# Designing a minibinder against a polyhydroxyalkanoic acid system protein

The target was a polyhydroxyalkanoic acid system protein from Bdellovibrionota.

Target sequence: MPAYSRRVEVPGKSSEELYQVVSSDIDRMLAKSSIGNFKIDRDPVRKEVRVSSSMFSATLLCQNGVLSLDGKLSLLAAPFRSKIDEGIDRWLQRHFQGIKKA

Starting binder sequence: SIEKAEETIRLAKELLRLIEETPDIDGYHFFYQIIAYLILSYAAEIVARAKENGEEPSEEERRKLQEGIQILESIRRAVRNQ

The predicted pose of the binder on its target:
């Protein structure tokens, strides 16, 4: 089962700064969408947020200057990977100025 | 039958198209895209298994597919109402 993995450099941001943005934004995102079936596990020591349901899981890890996203995609979904990357790039540009598309 | 899985795939693809066509005002489209692709992947594996060995989805798999459809519908409303 292929994994989706994305590593994005966010120069000048500490792991704590990234974690605060990510953790806060997930709360707003879930409230806006009214999605209630997700389990959110936050580890403020590791600066990690894990989102899971009965069907999937995804992990966001915040490190100094780096945001890592890991999840699972089937081989049949691989053609959609580039659209996910573009969406992540747009989200990062809105929150962290100066990031270029990877 | 694999009709529920095929419906899930169709709905996920339609949502991904809607997301692409819609300005990302709130900045949440990346999250919606990840969820939609994960649900698509789950349903696609069920279809592939059925085509490979004739295996029908279990009752548990059908329940999870219905959960996925409900999630996709919630996201679609959020995208249209942003």
């Amino acid at each position: 089962m292929p994994a989706y993995s994305r590593r994005v450099e966010v120069p000048g941001k500490s792991s704590e700064e990234l974690y605060q943005v990510v953790s806060s934004d997930i709360d707003r995102m879930l409230a806006k969408s009214s999605i209630g079936n997700f389990k959110i596990d936050r580890d403020p020591v590791r600066k990690e947020v894990r989102v899971s349901s009965s069907m999937f899981s995804a992990t966001l890890l915040c490190q100094n200057g780096v945001l890592s996203l890991d999840g699972k995609l089937s081989l049949l979904a691989a053609p959609f990977r580039s659209k996910i990357d573009e969406g992540i790039d747009r989200w990062l540009q809105r929150h962290f100025q100066g990031i270029k598309k990877a | 039958s694999i009709e529920k899985a095929e419906e899930t795939i169709r709905l996920a693809k339609e949502l991904l198209r809607l997301i692409e066509e819609t300005p990302d005002i709130d900045g949440y489209h990346f999250f919606y895209q990840i969820i939609a692709y994960l649900i698509l992947s789950y349903a696609a594996e069920i279809v592939a298994r059925a085509k490979e060995n004739g295996e029908e989805p279990s009752e548990e798999e059908r329940r999870k597919l219905q959960e996925g459809i409900q999630i996709l519908e919630s996201i679609r409303r959020a995208v249209r109402n942003q």

All structures and outcomes described here were computed, not measured in an experiment.

## The central helix and its neighbours

The first variant carried F30H, Q33K and L38K in the binder's central helix, helix 2, and its predicted recognition of the target was poorer than the starting design's. Binder Phe30 had rested against target Met29, Gly87, Ile88 and Trp91, and binder Leu38 against target Phe56, while binder Gln33 made little contact. The variant could not be placed reliably, but polar and charged groups probably suited this largely nonpolar surface poorly. The starting design remained the parent.

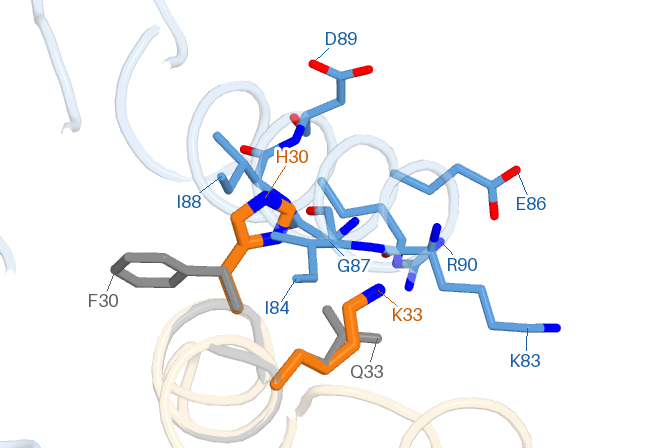
F30H and Q33K laid onto the parent's pose, with old side chains gray, new ones orange and target residues, including Ile84, Gly87 and Ile88, blue. Only one of the repeated predictions is pictured each time, with dashes for its possible hydrogen bonds; the text counts only contacts that most of the models share.

With E20D and Y28H, the binder was predicted to hold the target about as firmly. The shorter Asp20 in helix 1 lost the salt bridge to target Lys83. His28, early in helix 2, gave up packing against target Lys32 but hydrogen-bonded to target Asp25. Losses and gains may have balanced, and neither mutation was kept.

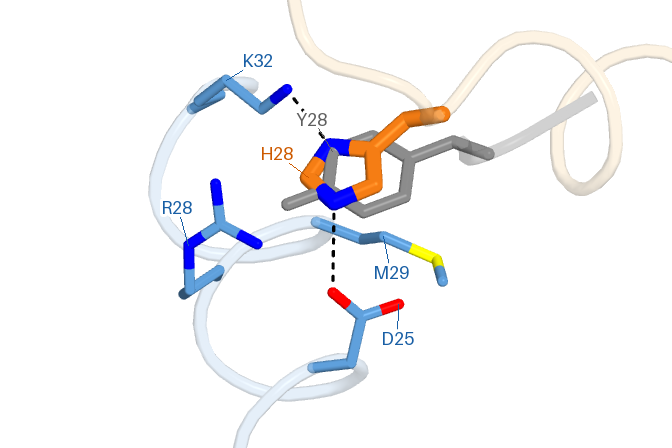
Y28H beside target Asp25, Arg28, Met29 and Lys32.

For Y37E and L38V, modelled binding was essentially unaffected. In a shifted pose, binder Glu37 exchanged contact with target Ile84 for a salt bridge to target Lys83, which binder Glu20 released. Binder Val38 kept target Phe56 and also reached Leu75, Leu76 and Phe80. The interface seemed merely rearranged, and the parent was retained.

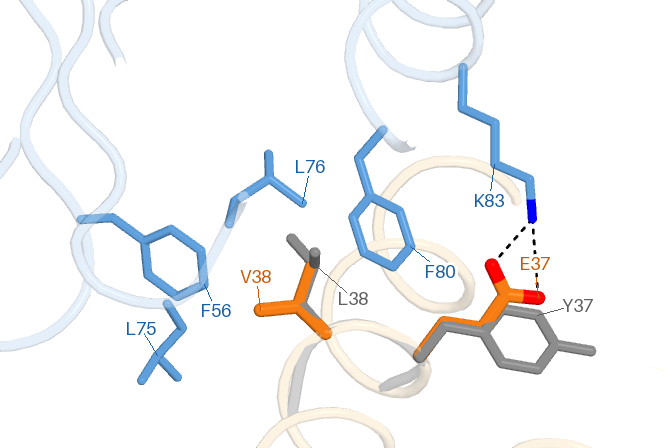
Y37E and L38V near target Phe56, Phe80 and Lys83, with the parent laid onto the new pose.

In the Y28V and Q33I variant, predicted recognition improved over the parent. Binder Val28 surrendered the tyrosine's packing against target Arg28, Met29 and Lys32, whereas binder Ile33 settled against target Ile84 and Gly87. Binder Phe30 and Phe31 also reached the target's strands, at Leu60 and at Val49 and Val51 respectively. Better nonpolar packing may explain the gain, although neither mutation was tested alone. This variant became the parent.

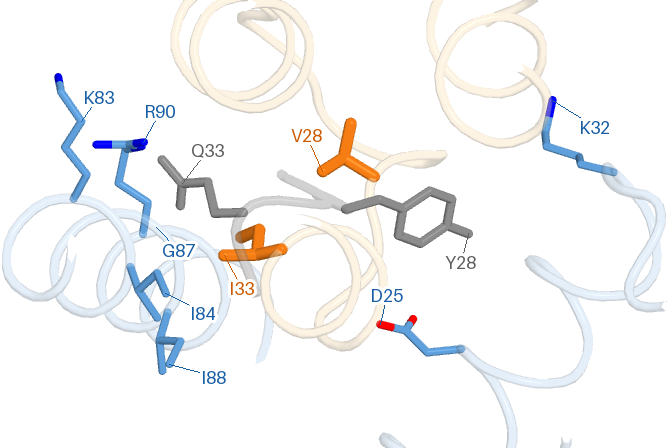
Y28V and Q33I with target Asp25, Lys32, Ile84 and Gly87.

With E20D and F31Y, the binder was predicted to hold the target far more firmly. Binder Phe31 had lain among nonpolar side chains. Tyr31 kept contact with target Val22, Met29 and Leu60 and added hydrogen bonds to target Asp25 and Trp91, suggesting a site suited to a ring with a polar tip. Binder Asp20 now paired with both target Lys83 and Arg90, despite the nearby negative charge of target Glu86. Either mutation could have contributed, and both were carried forward.

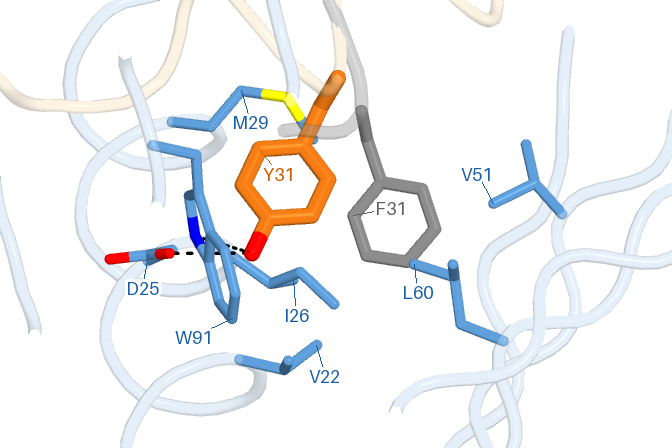
F31Y among target Val22, Asp25, Met29, Leu60 and Trp91.

For F30Y, I33R and L40V, computed binding suffered greatly, and the parent stayed. Binder Tyr30 lost the phenylalanine's contacts with target Leu60 and Leu67. Binder Arg33 replaced packing against target Lys83 and Ile84 with a positive charge close to target Arg90, while binder Val40 still met target Phe80. A hydroxyl in a nonpolar site and charge repulsion were both plausible costs.

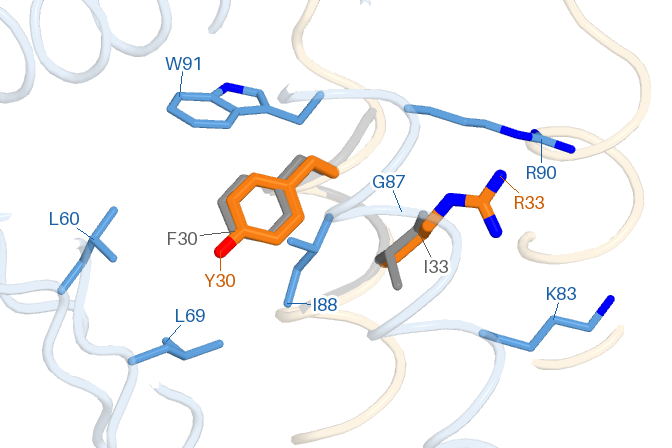
F30Y and I33R near target Leu60, Ile88, Arg90 and Trp91.

In the K13S, D24K and Y31W variant, predicted recognition was far poorer than in the parent. Binder Trp31 found nonpolar partners but lacked the tyrosine's hydrogen bonds to target Asp25 and Trp91. Binder Ser13 scarcely reached target Phe80, and the loop bearing Lys24 lost backbone hydrogen bonds to target Arg28 and Arg94. Any of these losses could have mattered, and the variant was dropped.

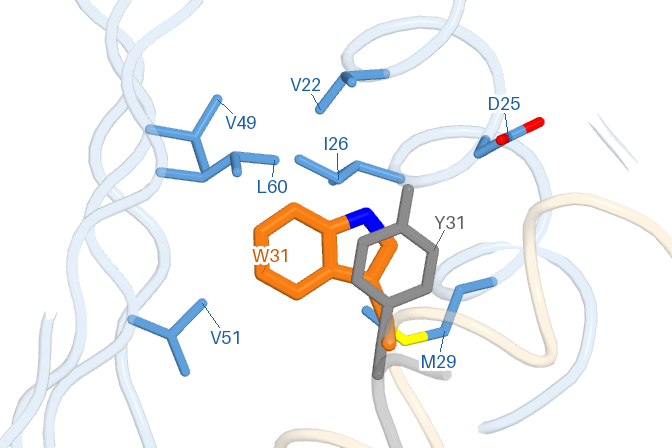
Y31W among target Val22, Ile26, Met29, Val49 and Val51.

## The loop and the flanks of the interface

With A44L and R63K, the binder was expected to hold the target about as firmly as the parent. Leu44, farther along helix 2, kept the alanine's contact with target Leu76 and extended to Ala77, apparently to little effect. Position 63 in helix 3 had no consistent partner before or after. The parent was unchanged.

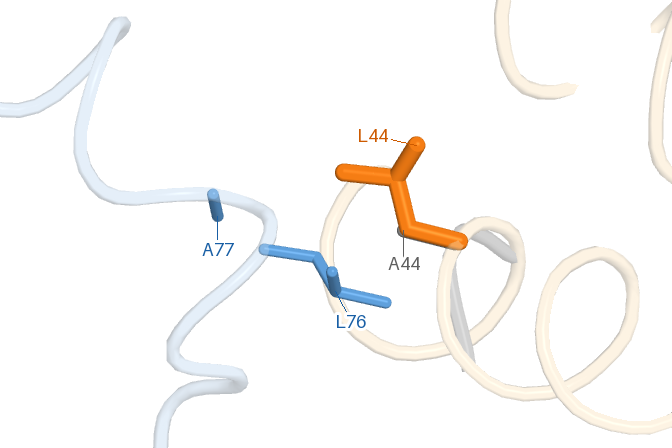
A44L beside target Leu76 and Ala77.

For K13F and D26P, modelled binding suffered badly. Binder Phe13 lay against target Phe80, as the lysine had. In the binder's loop, Asp26 had made a salt bridge to target Lys32 and a backbone hydrogen bond to target Arg28, and Pro26 made neither. Proline has no charge or amide hydrogen and restricts the backbone, so it may have unsettled this attachment. Neither mutation was kept.

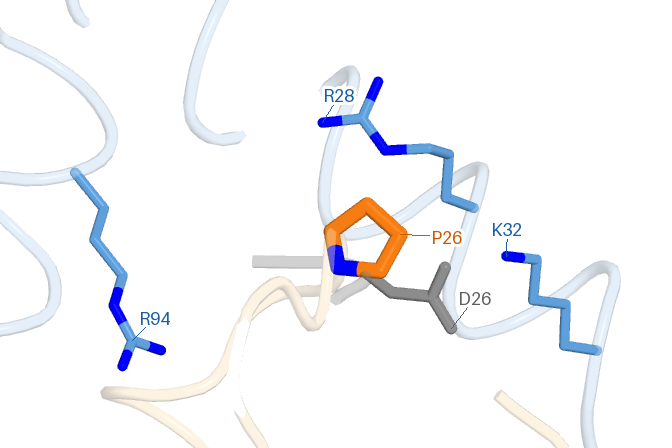
D26P with target Arg28, Lys32 and Arg94.

In the S41A and Y42F variant, predicted recognition fell far below the parent's. Each mutation removed a hydroxyl from helix 2. Binder Ser41 had packed against target Leu73 and Ser74 and hydrogen-bonded to the latter's backbone, whereas Ala41 only grazed them. Binder Phe42 preserved contact with target Met55. The serine therefore seemed the likelier loss, though it was not tested separately, and both original residues stayed.

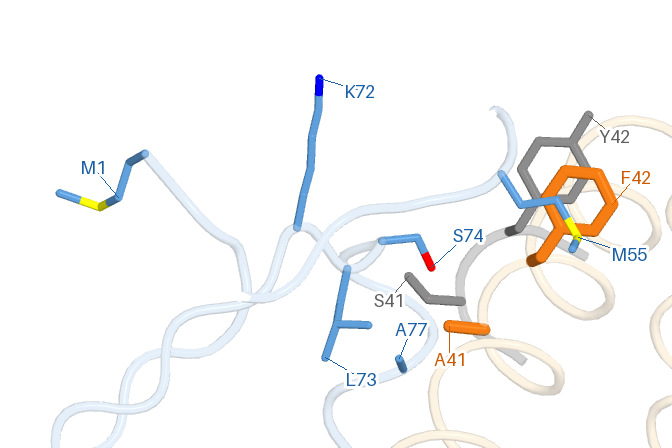
S41A and Y42F near target Met55, Leu73 and Ser74.

With G27E and Y37W, the modelled binder held the target far less firmly and was discarded. Gly27 in the binder's loop had hardly touched the target, while binder Tyr37 had fitted among target Leu73, Ala77, Phe80, Arg81 and Ile84. No dependable pose emerged. Tryptophan may have been too bulky, or the loop may have needed glycine's flexibility.

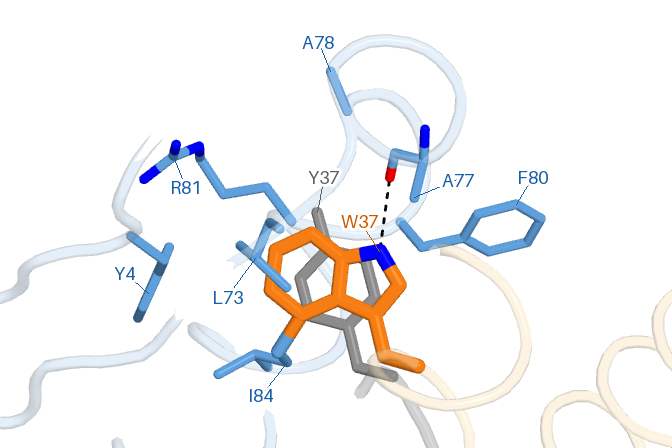
Y37W with target Leu73, Ala77, Phe80, Arg81 and Ile84.

For Y32F and I33W, predicted binding dropped sharply, and the parent was retained. Binder Phe32 still met target Met29, but binder Trp33 lay against target Lys83 and Gly87 without the isoleucine's contact with Ile84. Binder Phe30 also lost target Leu60 and Leu67, suggesting that the large indole may have kept the helix from seating fully.

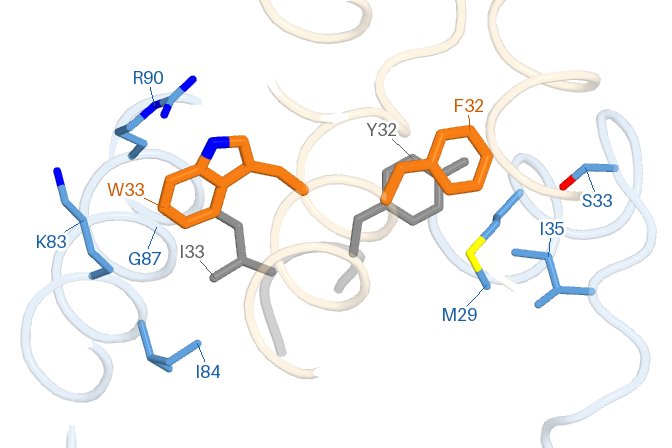
I33W and Y32F near target Met29, Lys83, Ile84 and Gly87.

In the Y37F, A44L and I75F variant, predicted recognition was better than in the parent. Binder Phe37 lost the tyrosine's hydrogen bonds to the backbone of target Ala77 and Arg81 but stayed packed in the same site. Binder Leu44 again covered target Leu76 and Ala77, and in helix 3, Phe75 met target Phe38 where the isoleucine had met target Ile35. Since A44L had appeared in a neutral variant, the phenylalanines may have mattered more, but neither was isolated. All three mutations passed into the new parent.

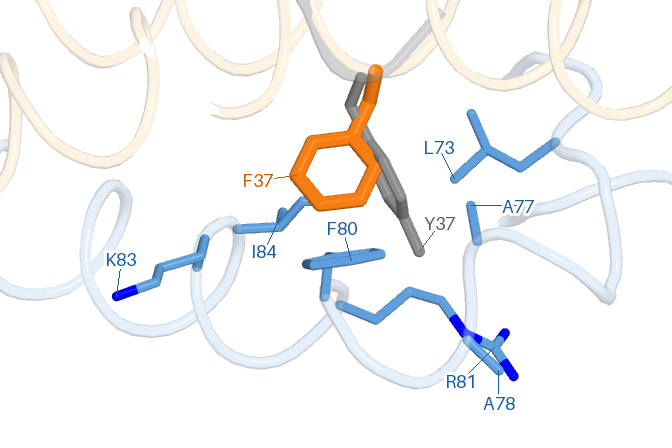
Y37F among target Ala77, Phe80, Arg81, Lys83 and Ile84.

With G27R and E45A, the binder was predicted to hold the target less firmly. Binder Arg27 only brushed target Lys32, bringing positive charge to an already basic area. Binder Ala45 lost the glutamate's packing against target Met1 and Ser74 and its hydrogen bond to Ser74. Either effect might have outweighed the contacts gained elsewhere, and the variant was set aside.

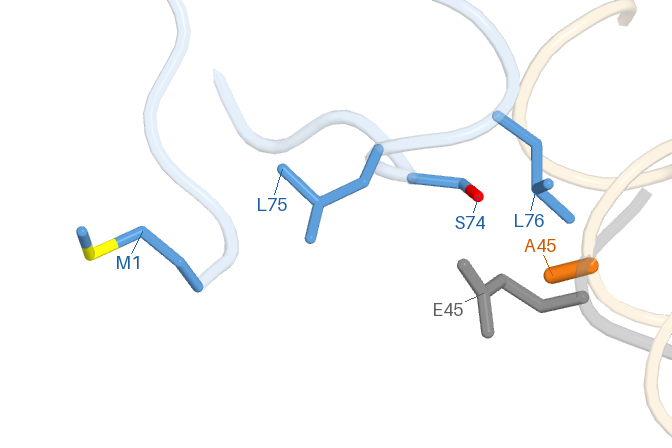
E45A beside target Met1, Ser74 and Leu76.

## The aromatic core and its surroundings

For V28M and L40V, computed binding suffered greatly. Binder Met28 kept the valine's contacts with target Asp25 and Met29 and added Arg28, while binder Val40 packed against target Phe80, which the leucine had only skimmed. These local contacts did not explain the result. Binder Phe30 and Tyr31 both lost target Leu60, however, so the core may have loosened. The parent stayed.

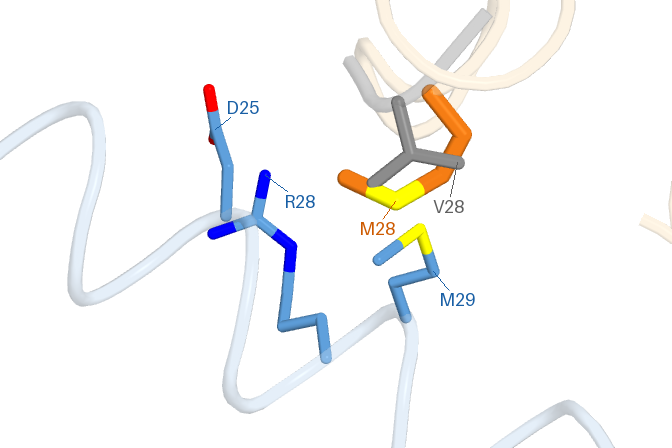
V28M with target Asp25, Arg28 and Met29.

In the D20R and V28I variant, predicted recognition was much poorer. Binder Arg20 turned a salt bridge with target Lys83 into an encounter between positive charges. Binder Ile28 lost the valine's packing against target Asp25 and Met29, and binder Tyr31 lost its hydrogen bond to Asp25. Repulsion and a disturbed fit could both have contributed, and neither mutation was adopted.

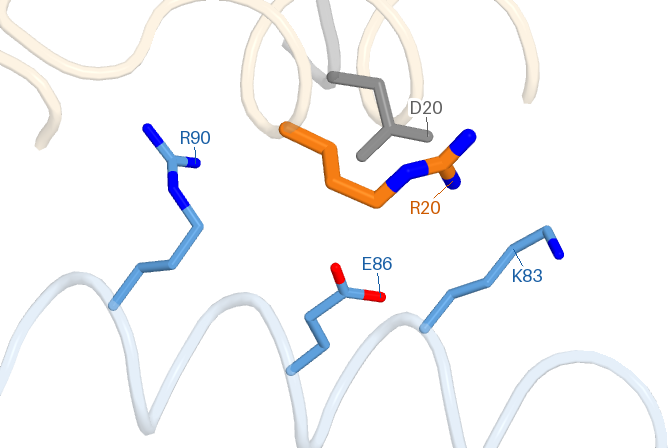
D20R near target Lys83, Glu86 and Arg90.

With Y32L and K64W, the binder was expected to hold the target far less firmly, and the parent was kept. Binder Tyr32 had touched target Met29, and Lys64 in helix 3 had lain along target Ser54 and Met55. A rigid indole might fit poorly in place of a flexible lysine, but without a reliable pose the cause remained open.

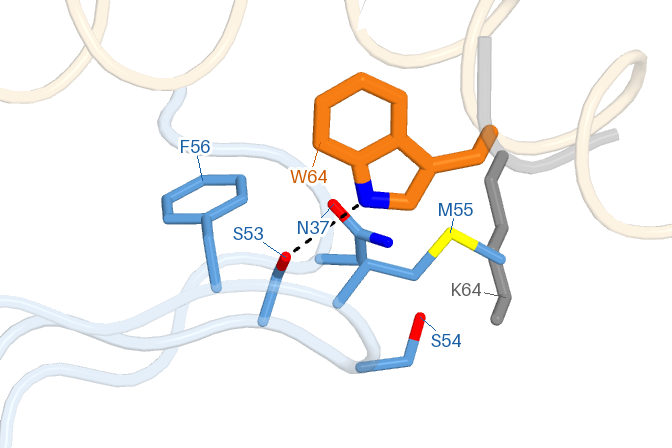
K64W with target Asn37, Ser54, Met55 and Phe56.

For F30W, S41W and E67L, modelled binding again suffered severely, and the variant was rejected. It could not be positioned with confidence. In the parent, binder Phe30 fitted among target Leu60, Ile88 and Trp91, while binder Ser41 and Glu67 hydrogen-bonded to target Ser74 and Ser54 respectively. Crowding by the tryptophans and removal of these polar groups were plausible causes.

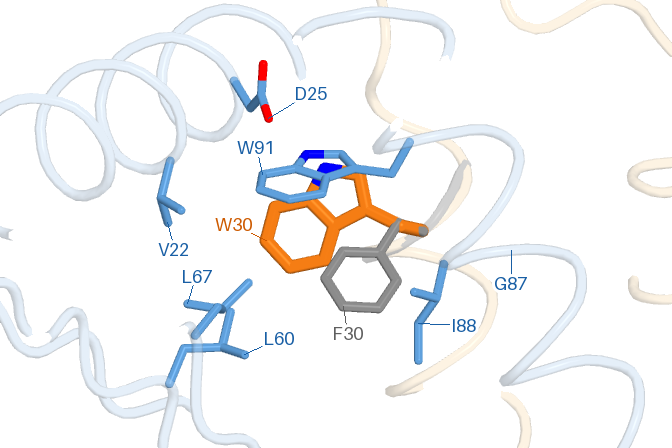
F30W laid onto the parent's pose, near target Leu60, Leu67, Ile88 and Trp91.

In the D20V, I25R and Y31F variant, predicted recognition was poorer than in the parent. Binder Val20 could not form the salt bridge to target Lys83, and binder Arg25 lost the loop's backbone hydrogen bond from that position to target Arg94. As the pose shifted, binder Phe31 met target Met29, Leu30, Phe38 and Phe56, without the tyrosine's hydrogen bonds. The lost polar interactions may have helped to fix the binder's orientation. The variant was not kept.

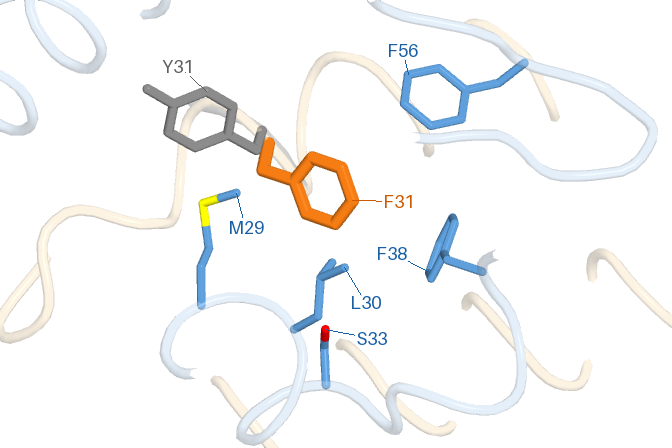
Y31F near target Met29, Leu30, Phe38 and Phe56, with the parent laid onto the new pose.

## The whole interface

The best design carried E20D, Y28V, F31Y, Q33I, Y37F, A44L and I75F. It was predicted to bind far better than the starting design, with a confidently modelled interface.

Final binder sequence: SIEKAEETIRLAKELLRLIDETPDIDGVHFYYIIIAFLILSYALEIVARAKENGEEPSEEERRKLQEGIQILESFRRAVRNQ

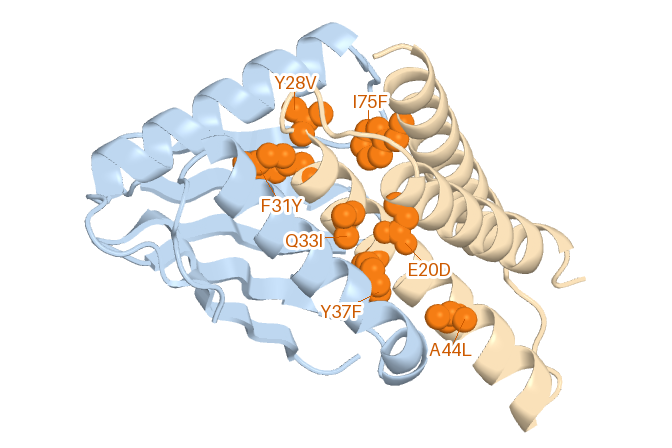
The final complex, with the target pale blue, the binder pale orange and side chains that differ from the start as orange spheres.

The predictions favored a binder whose central helix supplied closely fitted nonpolar side chains. Binder Phe30 faced target Leu60, Ile88 and Trp91, binder Ile33 and Phe37 covered the patch around target Phe80 and Ile84, and binder Ile35, Leu38 and Ile39 gathered at target Phe56. A compact valine suited binder position 28, and Phe75 in helix 3 extended the packing at target Phe38.

They also favored specific polar partners around that core: binder Tyr31 for target Asp25 and Trp91, a small serine at binder position 41 and a glutamate at 45 for target Ser74, and acidic residues at binder positions 20 and 26 for target Lys83 and Lys32. The value of a hydroxyl appeared to depend on its site, since the best design had tyrosine at 31 but phenylalanine at 30 and 37.

Because mutations came in groups, these individual preferences remained inferences. On that evidence, the predictions favored avoiding positive charge at binder positions 20 and 33, more polar rings at 30, proline at 26, replacement of Gly27, and tryptophan where a smaller side chain already fitted.